# Mutating an antibody Fv against a Stenotrophomonas DUF1064 domain-containing protein

Target sequence: MNKTEARYAQYLDALKTAGEVDWWAFESVKLRLAKRAWFTVDFVVRYVDGHIELHEVKGRKGERYWAEEDAKLKVKFAAESFPFWRVKVVWPGAGGVWREELF

Starting Fv: VH: EVQLVESGGGVVQPGRSLRLSCAASGFAFFLYLMHWVRQAPGKGPEWVAVINFDGSYTHSADSVKGRFTISRDNSFNTLYLQMNSLGPEDTAVYYCARDEPGGDPLSYGNVFFFWGQGTLVTVSS VL: QSVLTQPPSVSGAPGQRVTISCTGSSSNIGDDDDVHWYQQLPGRAPKLLIFDDDERPSGVPDRFSGSKSGTSASLAITGLQTEDEAYYYCQSNGDNPASAVFGGGTKVTVL

A model of the two together, with the target as the first chain:
């Protein structure tokens, strides 16, 4: 778990304390997107209403870091292959506010 | 540390029913496709049934269709197999098996990454 | 009988290579059908050995390898060891992609 992911885990724990998140785990699920194409999602998050989201964490330079074609393609494939779960990219914004992009 | 523990096997007379349970631990059970696979003495394994992550999709082998029902309780991390109208041909060790995460068995391979140790069902008079 | 055909037994001396065939039809082992292999030690549950024709799960030694050609698949064991003495089963999808079919098994004997 890198520094940014550790900060997101603390944020998810705060959401658990606030009664919004029921359960989460880090790198607990490895998704098969295609033959020989695997994606370990950073976080699996279950909300108190029971819905599940997959959150991929990016660093503070998120847009440039996210511009890597290989990583972006995997997130898109995950979103298409698992439409029954929401797939998001999350990154820290100004003022310590987490930003998100739904795929 | 993935663990799958089957229970509920035993000796029963033909025509009777049994309910098998599989207790899951060490993984996020509610994300995974789950299967029952059985193995008669001296034979290869035979696939029995599949259920998707939330139980909205199930499919069973023709040999058990209409008699066996797969189900799950994600609150208790437990997979079930209700077996009705049992005959001698149903005598086997019954395994629960974990497949991949997902919701649509038609889109995913049937790859049994983890198996329990099995529970023996014997149907005899 | 089994939809997938395997030889009932193969044998080899320690250190040798053995291969196990798995033959199906175009509906079970076609271009779009992946083959998986399981090892079963006596009295134990099957254990995944090879998946998607040729991929090894974590913890499986690289002396185990798989391949597929046409309607046949093959498991190879190189550097055969006494602990490799077991039953080996191939598996693919059934006629319904949500279902699975298994071979009848091959006993590997280490001489």
């Amino acid at each position: 778990m890198n520094k940014t992911e550790a900060r997101y885990a603390q944020y998810l724990d705060a959401l658990k304390t606030a009664g919004e998140v029921d359960w989460w785990a880090f790198e607990s699920v490895k998704l098969r997107l295609a033959k020989r194409a695997w994606f370990t999602v950073d976080f699996v998050v279950r909300y108190v209403d029971g819905h599940i989201e997959l959150h991929e964490v990016k660093g503070r330079k998120g847009e440039r870091y996210w511009a890597e074609e290989d990583a972006k393609l995997k997130v898109k494939f995950a979103a298409e292959s698992f439409p029954f779960w929401r797939v998001k990219v999350v990154w820290p914004g100004a003022g310590g506010v987490w930003r998100e992009e739904l795929f | 540390e993935v663990q799958l523990v089957e229970s509920g096997g035993g000796v029963v007379q033909p025509g009777r029913s049994l309910r098998l349970s599989c207790a899951a631990s060490g993984f996020a059970f509610f994300l995974y496709l789950m299967h029952w696979v059985r193995q008669a003495p001296g034979k290869g394994p035979e696939w029995v049934a599949v259920i998707n992550f939330d139980g909205s999709y199930t499919h069973s082998a023709d040999s058990v269709k209409g008699r066996f029902t797969i189900s799950r309780d994600n609150s208790f991390n437990t997979l079930y197999l209700q077996m009705n109208s049992l005959g001698p041909e149903d005598t086997a060790v019954y395994y629960c098996a974990r497949d991949e995460p997902g919701g649509d068995p038609l889109s995913y391979g049937n790859v049994f990454f983890f198996w329990g140790q099995g529970t023996l069902v014997t149907v005899s008079s | 009988q089994s939809v997938l055909t395997q030889p009932p037994s193969v044998s080899g001396a320690p250190g040798q290579r053995v291969t196990i065939s798995c033959t199906g039809s175009s509906s079970n082992i076609g271009d779009d059908d992946d083959v998986h292999w399981y090892q079963q030690l006596p009295g134990r549950a099957p254990k995944l050995l090879i998946f998607d024709d040729d991929e090894r799960p974590s913890g499986v030694p690289d002396r185990f390898s798989g391949s597929k050609s046409g309607t046949s698949a093959s498991l190879a064991i190189t550097g055969l060891q006494t602990e490799d003495e077991a039953y080996y089963y191939c598996q693919s999808n059934g006629d319904n992609p949500a279902s699975a079919v298994f071979g009848g098994g091959t006993k590997v004997t280490v001489l």

The site had a largely hydrophobic part, including Trp23, Val29, Val44, Ile52, Phe84 and Trp85, which faced the heavy chain. Beside it ran a basic stretch, Arg32, Lys35 and Arg36, which together with Trp38 faced the acidic loops of the light chain. Binder residues are marked heavy or light below, and unmarked residues belong to the target. Numbering is sequential along each chain, rather than by an antibody scheme.

Nothing here was measured: every structure and every outcome is a computed prediction. Each round mutated the best design so far, the incumbent, and was judged against it.

1. The first round combined heavy F53Y/Y108I with light E55Q. Heavy Phe53 had rested on Phe84 and Trp85, heavy Tyr108 had hydrogen-bonded to the Ser81 backbone, and light Glu55 had lain against Arg36. The variant ranked below the starting design as a predicted binder, and could not be placed reliably on the target. A hydroxyl among aromatic rings or a lost charge near Arg36 might have been costly, but the effects could not be separated.

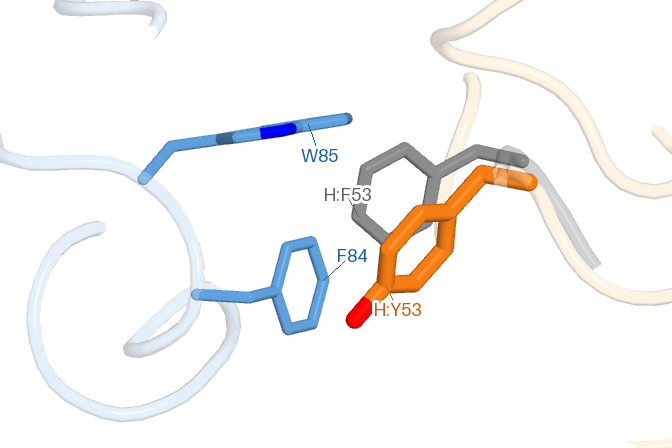
Heavy F53Y near Phe84 and Trp85, overlaid on the earlier pose, with the old side chain gray, the new one orange and target residues blue. In every panel, a dashed line is a polar contact in that particular model; the text counts only contacts that most of the models share.

2. Heavy F30H/L31R changed neighbours in CDR-H1. Heavy Phe30 had touched Trp23, Arg46 and Ile52, and heavy Leu31 had nestled among Val29, Val44, Ile52 and Trp85. According to the model, the pair sharply decreased binding. No dependable pose emerged, plausibly because polar and charged groups were ill suited to this greasy surface.

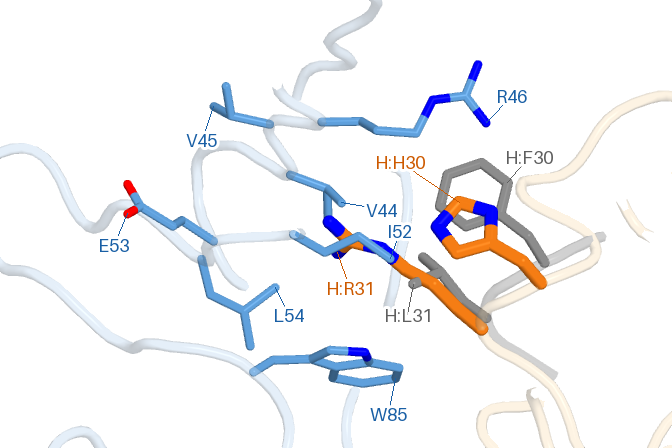
Heavy F30H/L31R overlaid on the earlier pose, near Val44, Arg46, Ile52 and Trp85.

3. Heavy L31R came next with light D34E/D54H. Besides the hydrophobic contacts of heavy Leu31, this involved the salt bridges of light Asp34 to Arg32 and Lys35, and of light Asp54 to Arg36. The predicted hold on the target was much looser, and the binding mode was uncertain. Burying arginine was again a suspect, though removing an acid beside Arg36 could also have hurt.

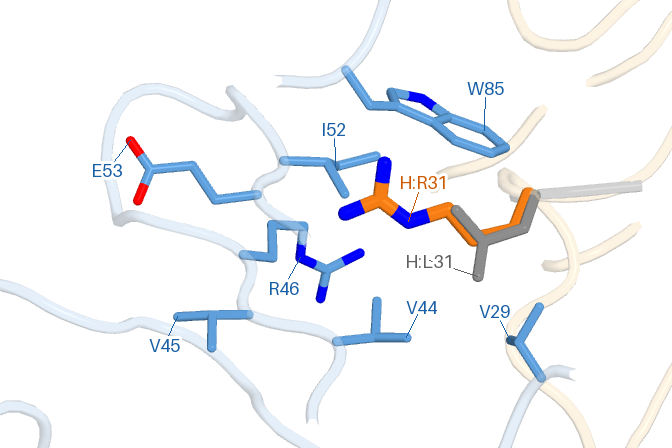
Heavy L31R overlaid on the earlier pose, among Val29, Val44, Ile52 and Trp85.

4. Heavy F53E/G103L replaced the ring lying on Phe84 and Trp85 and a CDR-H3 glycine that grazed Phe84. The binder bearing them badly underperformed the incumbent in the prediction, with no trustworthy placement. A carboxylate is a poor partner for aromatic faces, and the loop may also have needed glycine's flexibility.

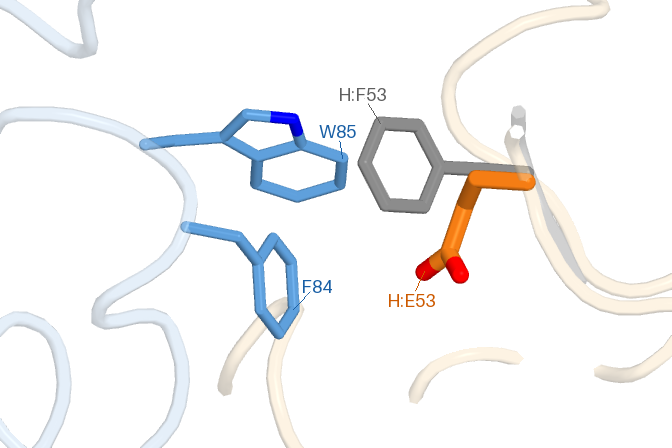
Heavy F53E overlaid on the earlier pose, beside Phe84 and Trp85.

5. Heavy E100T removed a CDR-H3 glutamate that had formed a salt bridge with Arg32. After this mutation the binder was predicted to bind tighter, and it became the incumbent. Heavy Thr100 still touched Arg32 and now met Trp38, while heavy Tyr108 gained contact with Arg32, including a backbone hydrogen bond. Since light-chain acids already paired with that arginine, a compact neutral residue may have been worth more than another charge.

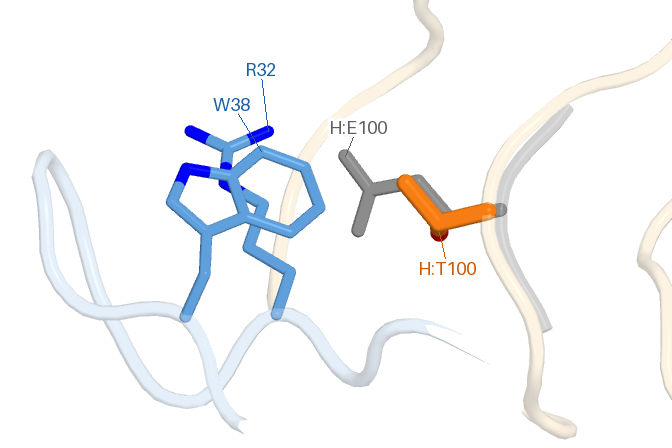
Heavy E100T with Arg32 and Trp38.

6. Heavy A28G was combined with light F51L/E55K. Heavy Ala28 had touched Trp23, the framework residue light Phe51 had leaned on Trp38, and light Glu55 now hydrogen-bonded to the Arg36 backbone. In this variant, the modelled interaction was strongly disfavoured and the pose unresolved. Reduced packing against the tryptophans and a positive charge beside Arg36 were both plausible causes.

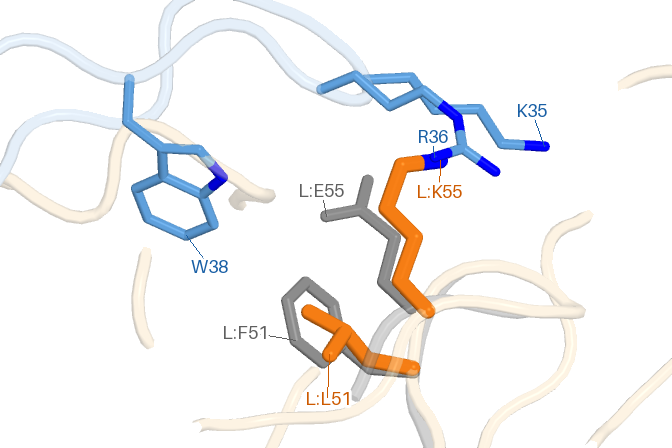
Light F51L/E55K overlaid on the earlier pose, near Lys35, Arg36 and Trp38.

7. Heavy S107I changed a CDR-H3 serine with no persistent target contact. The variant ranked alongside the incumbent as a predicted binder and was not kept. The isoleucine found no lasting partner either, which probably explains the indifference.

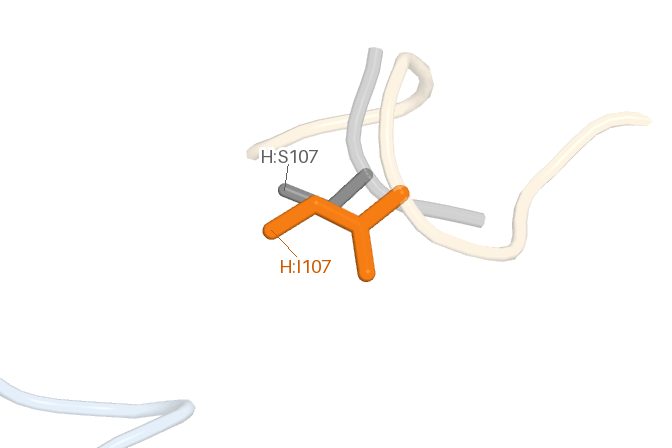
Heavy S107I, with no target residue near enough to draw.

8. Heavy F30Y and light E55R altered the ring against Trp23, Arg46 and Ile52, and the acid beside Arg36. According to the model, binding fell steeply, and no convincing complex formed. As in round 6, a base at light 55 could have repelled Arg36, so the tyrosine could not be judged on its own.

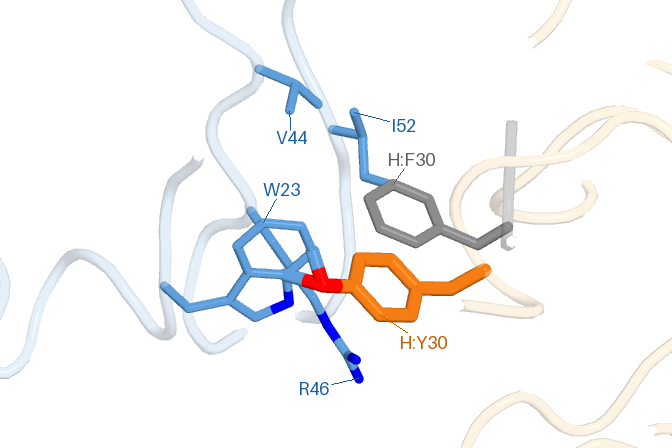
Heavy F30Y with Trp23, Val44, Arg46 and Ile52.

9. Heavy Y108A came with light D52E. Heavy Tyr108 had lain along Arg32, Leu33 and Ala34, with hydrogen bonds to the first two, while light Asp52 had paired with Arg32 and touched Lys35. The computed hold was tighter, and both mutations were carried forward. Heavy Ala108 made no sustained contact, but light Glu52 kept the aspartate's partners, reached Trp38 and hydrogen-bonded to the Arg36 backbone. The extra methylene probably supplied useful reach, although neither mutation was tested alone.

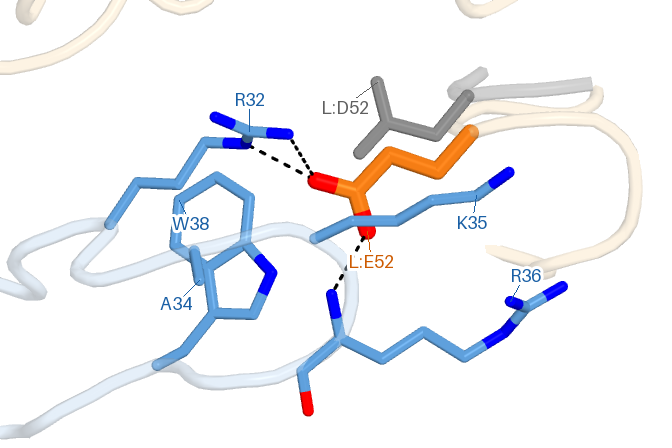
Light D52E with Arg32, Lys35, Arg36 and Trp38.

10. In heavy A28P/S107I/V111L, the alanine had touched Trp23, the serine by now brushed Ser81 and Phe84, and the valine had no regular partner. The binder bearing these was predicted to outperform the incumbent, and replaced it. Heavy Pro28 stayed on Trp23, heavy Ile107 skimmed Arg32, and heavy Leu111 reached Trp38. That new packing, or a CDR-H1 stiffened by proline, might explain the gain; the isoleucine alone had made little difference earlier.

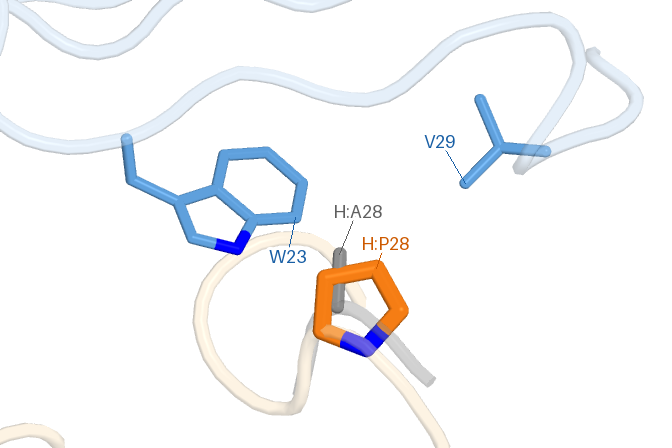
Heavy A28P with Trp23 and Val29.

11. Heavy F30G/L31R returned to the CDR-H1 pair that covered the surface from Trp23 to Trp85. Afterwards the binder was expected to bind far more loosely, and its position was poorly defined. Glycine offered no side chain for packing, and arginine again brought charge to a hydrophobic pocket, so both probably contributed.

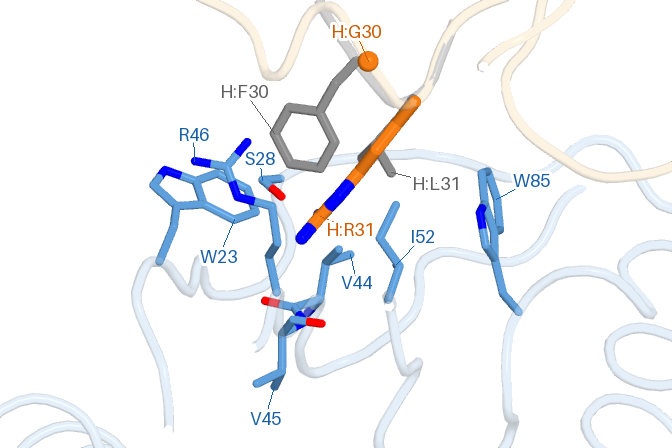
Heavy F30G/L31R overlaid on the earlier pose, near Trp23, Val44, Arg46, Ile52 and Trp85.

12. Light E52Y replaced the glutamate that paired with Arg32, touched Lys35 and hydrogen-bonded to both Trp38 and the Arg36 backbone. With this variant, the predicted interaction was heavily disfavoured. The tyrosine lay against Arg32 and Trp38 but kept none of the polar bonds. Heavy Thr100, Leu111 and Phe113 all lost Trp38, although heavy Pro28 picked up Ser28. The bulky neutral ring seemed both to forfeit the polar network and to disturb the surrounding packing.

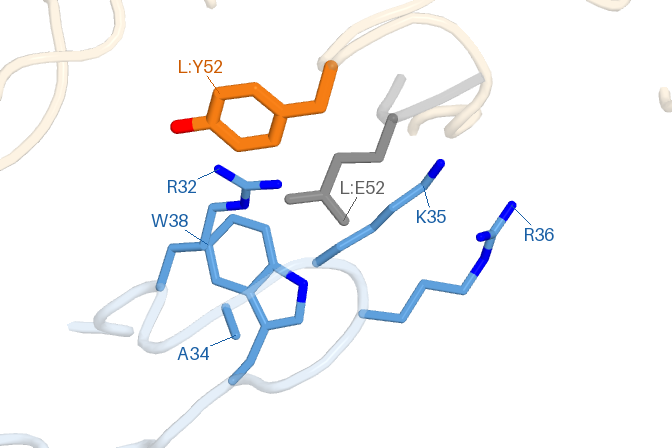
Light E52Y with Arg32, Lys35, Arg36 and Trp38.

13. Heavy F30L/L111I exchanged the hydrophobic residues facing Trp23, Arg46 and Ile52 at one end and Trp38 at the other. The variant ranked level with the incumbent in predicted binding, so the incumbent stayed. Both replacements kept those partners, and heavy Ile111 added Arg32. CDR-H1 gained contacts with Ser28 and Val29, while heavy Phe53 lost Ile52. Heavy 30 apparently did not require an aromatic ring, at least in this pairing.

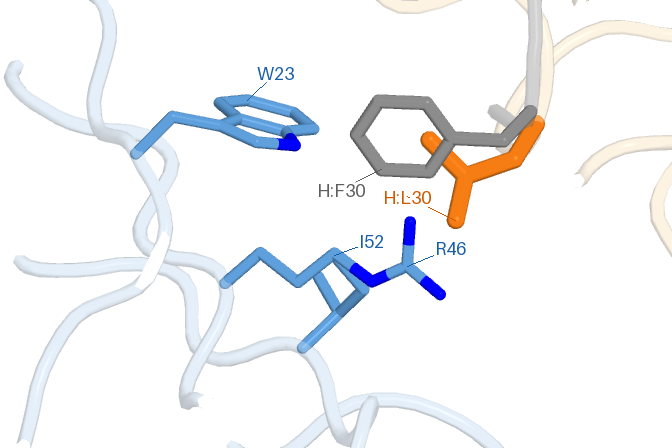
Heavy F30L with Trp23, Arg46 and Ile52.

14. Heavy D104W and light E52D changed an aspartate at the edge of Phe84 and the glutamate linking Arg32, Arg36 and Trp38. According to the model, binding decreased greatly, leaving no reliable pose. Aspartate at light 52 had supported a pose in earlier designs, so its shorter reach may have been compounded by the bulky tryptophan.

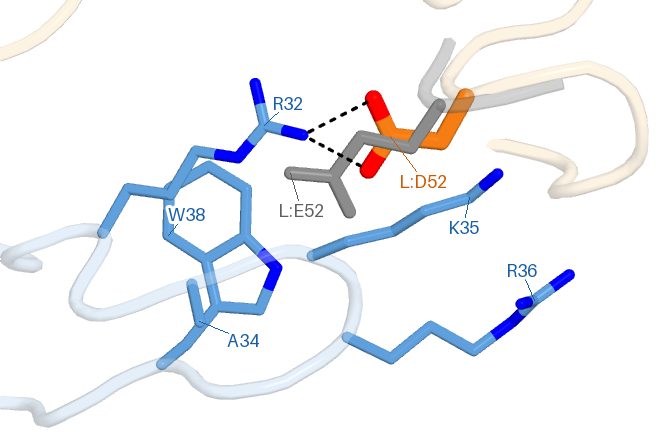
Light E52D with Arg32, Lys35, Arg36 and Trp38.

15. Light E52D was then paired with heavy I107P, at an isoleucine that only skimmed Arg32. The modelled hold was much looser. Light Asp52 retained the Arg32 salt bridge but none of the glutamate's other contacts, and heavy Pro107 had no stable partner. Heavy Phe113 lost Trp38 and heavy Phe53 lost Ile52, while heavy Pro28 gained Ser28. This suggested that length mattered at light 52 as well as charge, though proline could also have distorted CDR-H3.

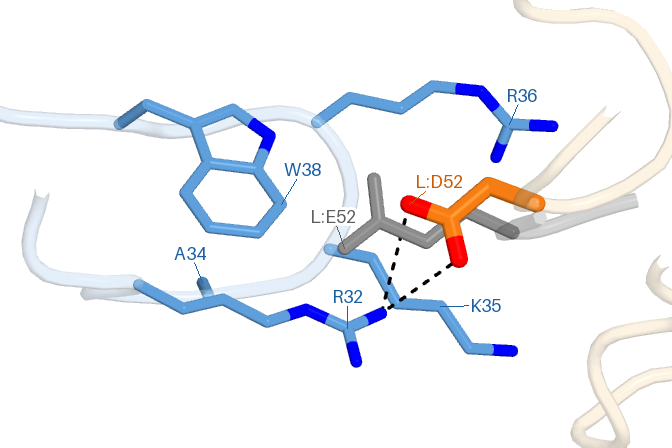
Light E52D beside Arg32, Ala34, Lys35, Arg36 and Trp38.

16. Heavy L106E/F112L changed CDR-H3 residues that had no consistent target contact. The binder bearing them outperformed the incumbent in the model and took its place. Heavy Glu106 only brushed Arg32, and heavy Leu112 remained clear of the target, so the contacts did not explain the gain. Longer-range attraction to the basic stretch or a better loop shape were possibilities.

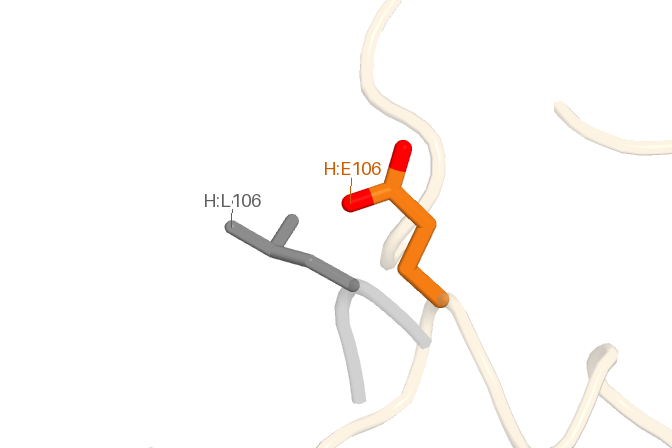
Heavy L106E, with no target residue close enough to show.

17. Heavy F30L/L111G revisited the phenylalanine against Trp23, Arg46 and Ile52, and the leucine against Trp38. After these mutations, predicted binding was far looser and the placement doubtful. Because heavy Leu30 had been tolerated in round 13, suspicion fell on the glycine, which could not cover Trp38 and may have slackened the loop.

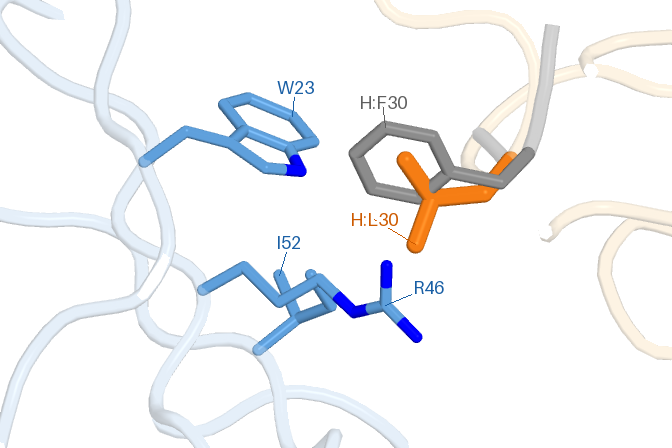
Heavy F30L beside Trp23, Arg46 and Ile52.

18. Heavy F30I/L111S altered the same residues, facing the Trp23 patch and Trp38 respectively. The computed interaction was strongly disfavoured, with no credible pose. A small polar serine was probably a poor substitute against Trp38, though the β-branched isoleucine may also have fitted badly.

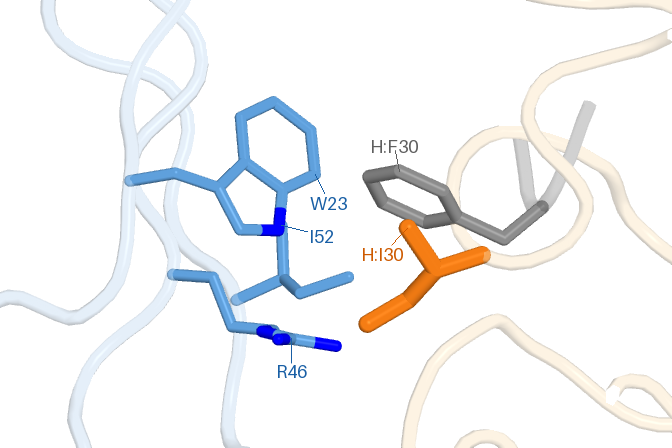
Heavy F30I with Trp23, Arg46 and Ile52.

The best design overall was the one from round 16, carrying heavy A28P/E100T/L106E/S107I/Y108A/V111L/F112L and light D52E. It ranked far above the start as a predicted binder, with a confidently modelled interface.

Final Fv: VH: EVQLVESGGGVVQPGRSLRLSCAASGFPFFLYLMHWVRQAPGKGPEWVAVINFDGSYTHSADSVKGRFTISRDNSFNTLYLQMNSLGPEDTAVYYCARDTPGGDPEIAGNLLFFWGQGTLVTVSS VL: QSVLTQPPSVSGAPGQRVTISCTGSSSNIGDDDDVHWYQQLPGRAPKLLIFEDDERPSGVPDRFSGSKSGTSASLAITGLQTEDEAYYYCQSNGDNPASAVFGGGTKVTVL

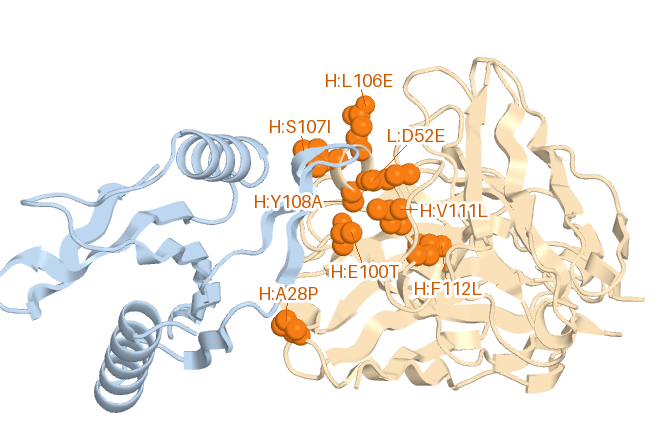
The final complex, with the target pale blue, the binder pale orange and side chains that differ from the start as orange spheres.

For this target, the predictions favoured nonpolar heavy-chain residues over the hydrophobic patch: Pro28 on Trp23, Phe30 (or possibly leucine) against Trp23, Arg46 and Ile52, Leu31 among Val44, Ile52 and Trp85, and Phe53 on Phe84 and Trp85. Heavy Pro101, never varied, also sat on this patch. Around Trp38 they favoured a neutral threonine at heavy 100 and leucine or isoleucine at heavy 111, alongside heavy Phe113 and light Phe51.

Along the basic stretch they favoured acids. Glutamate did best at light 52, where it paired with Arg32 while reaching Trp38 and the Arg36 backbone. Light Asp34, Asp53, Asp54 and Glu55 supplied the other salt bridges to Arg32, Lys35 and Arg36.

The clearest thing to avoid was tyrosine at light 52. Less certainly, since they came with other mutations, the predictions argued against aspartate there, arginine at heavy 31, glutamate at heavy 53, histidine or glycine at heavy 30, glycine or serine at heavy 111, and positive charge at light 55.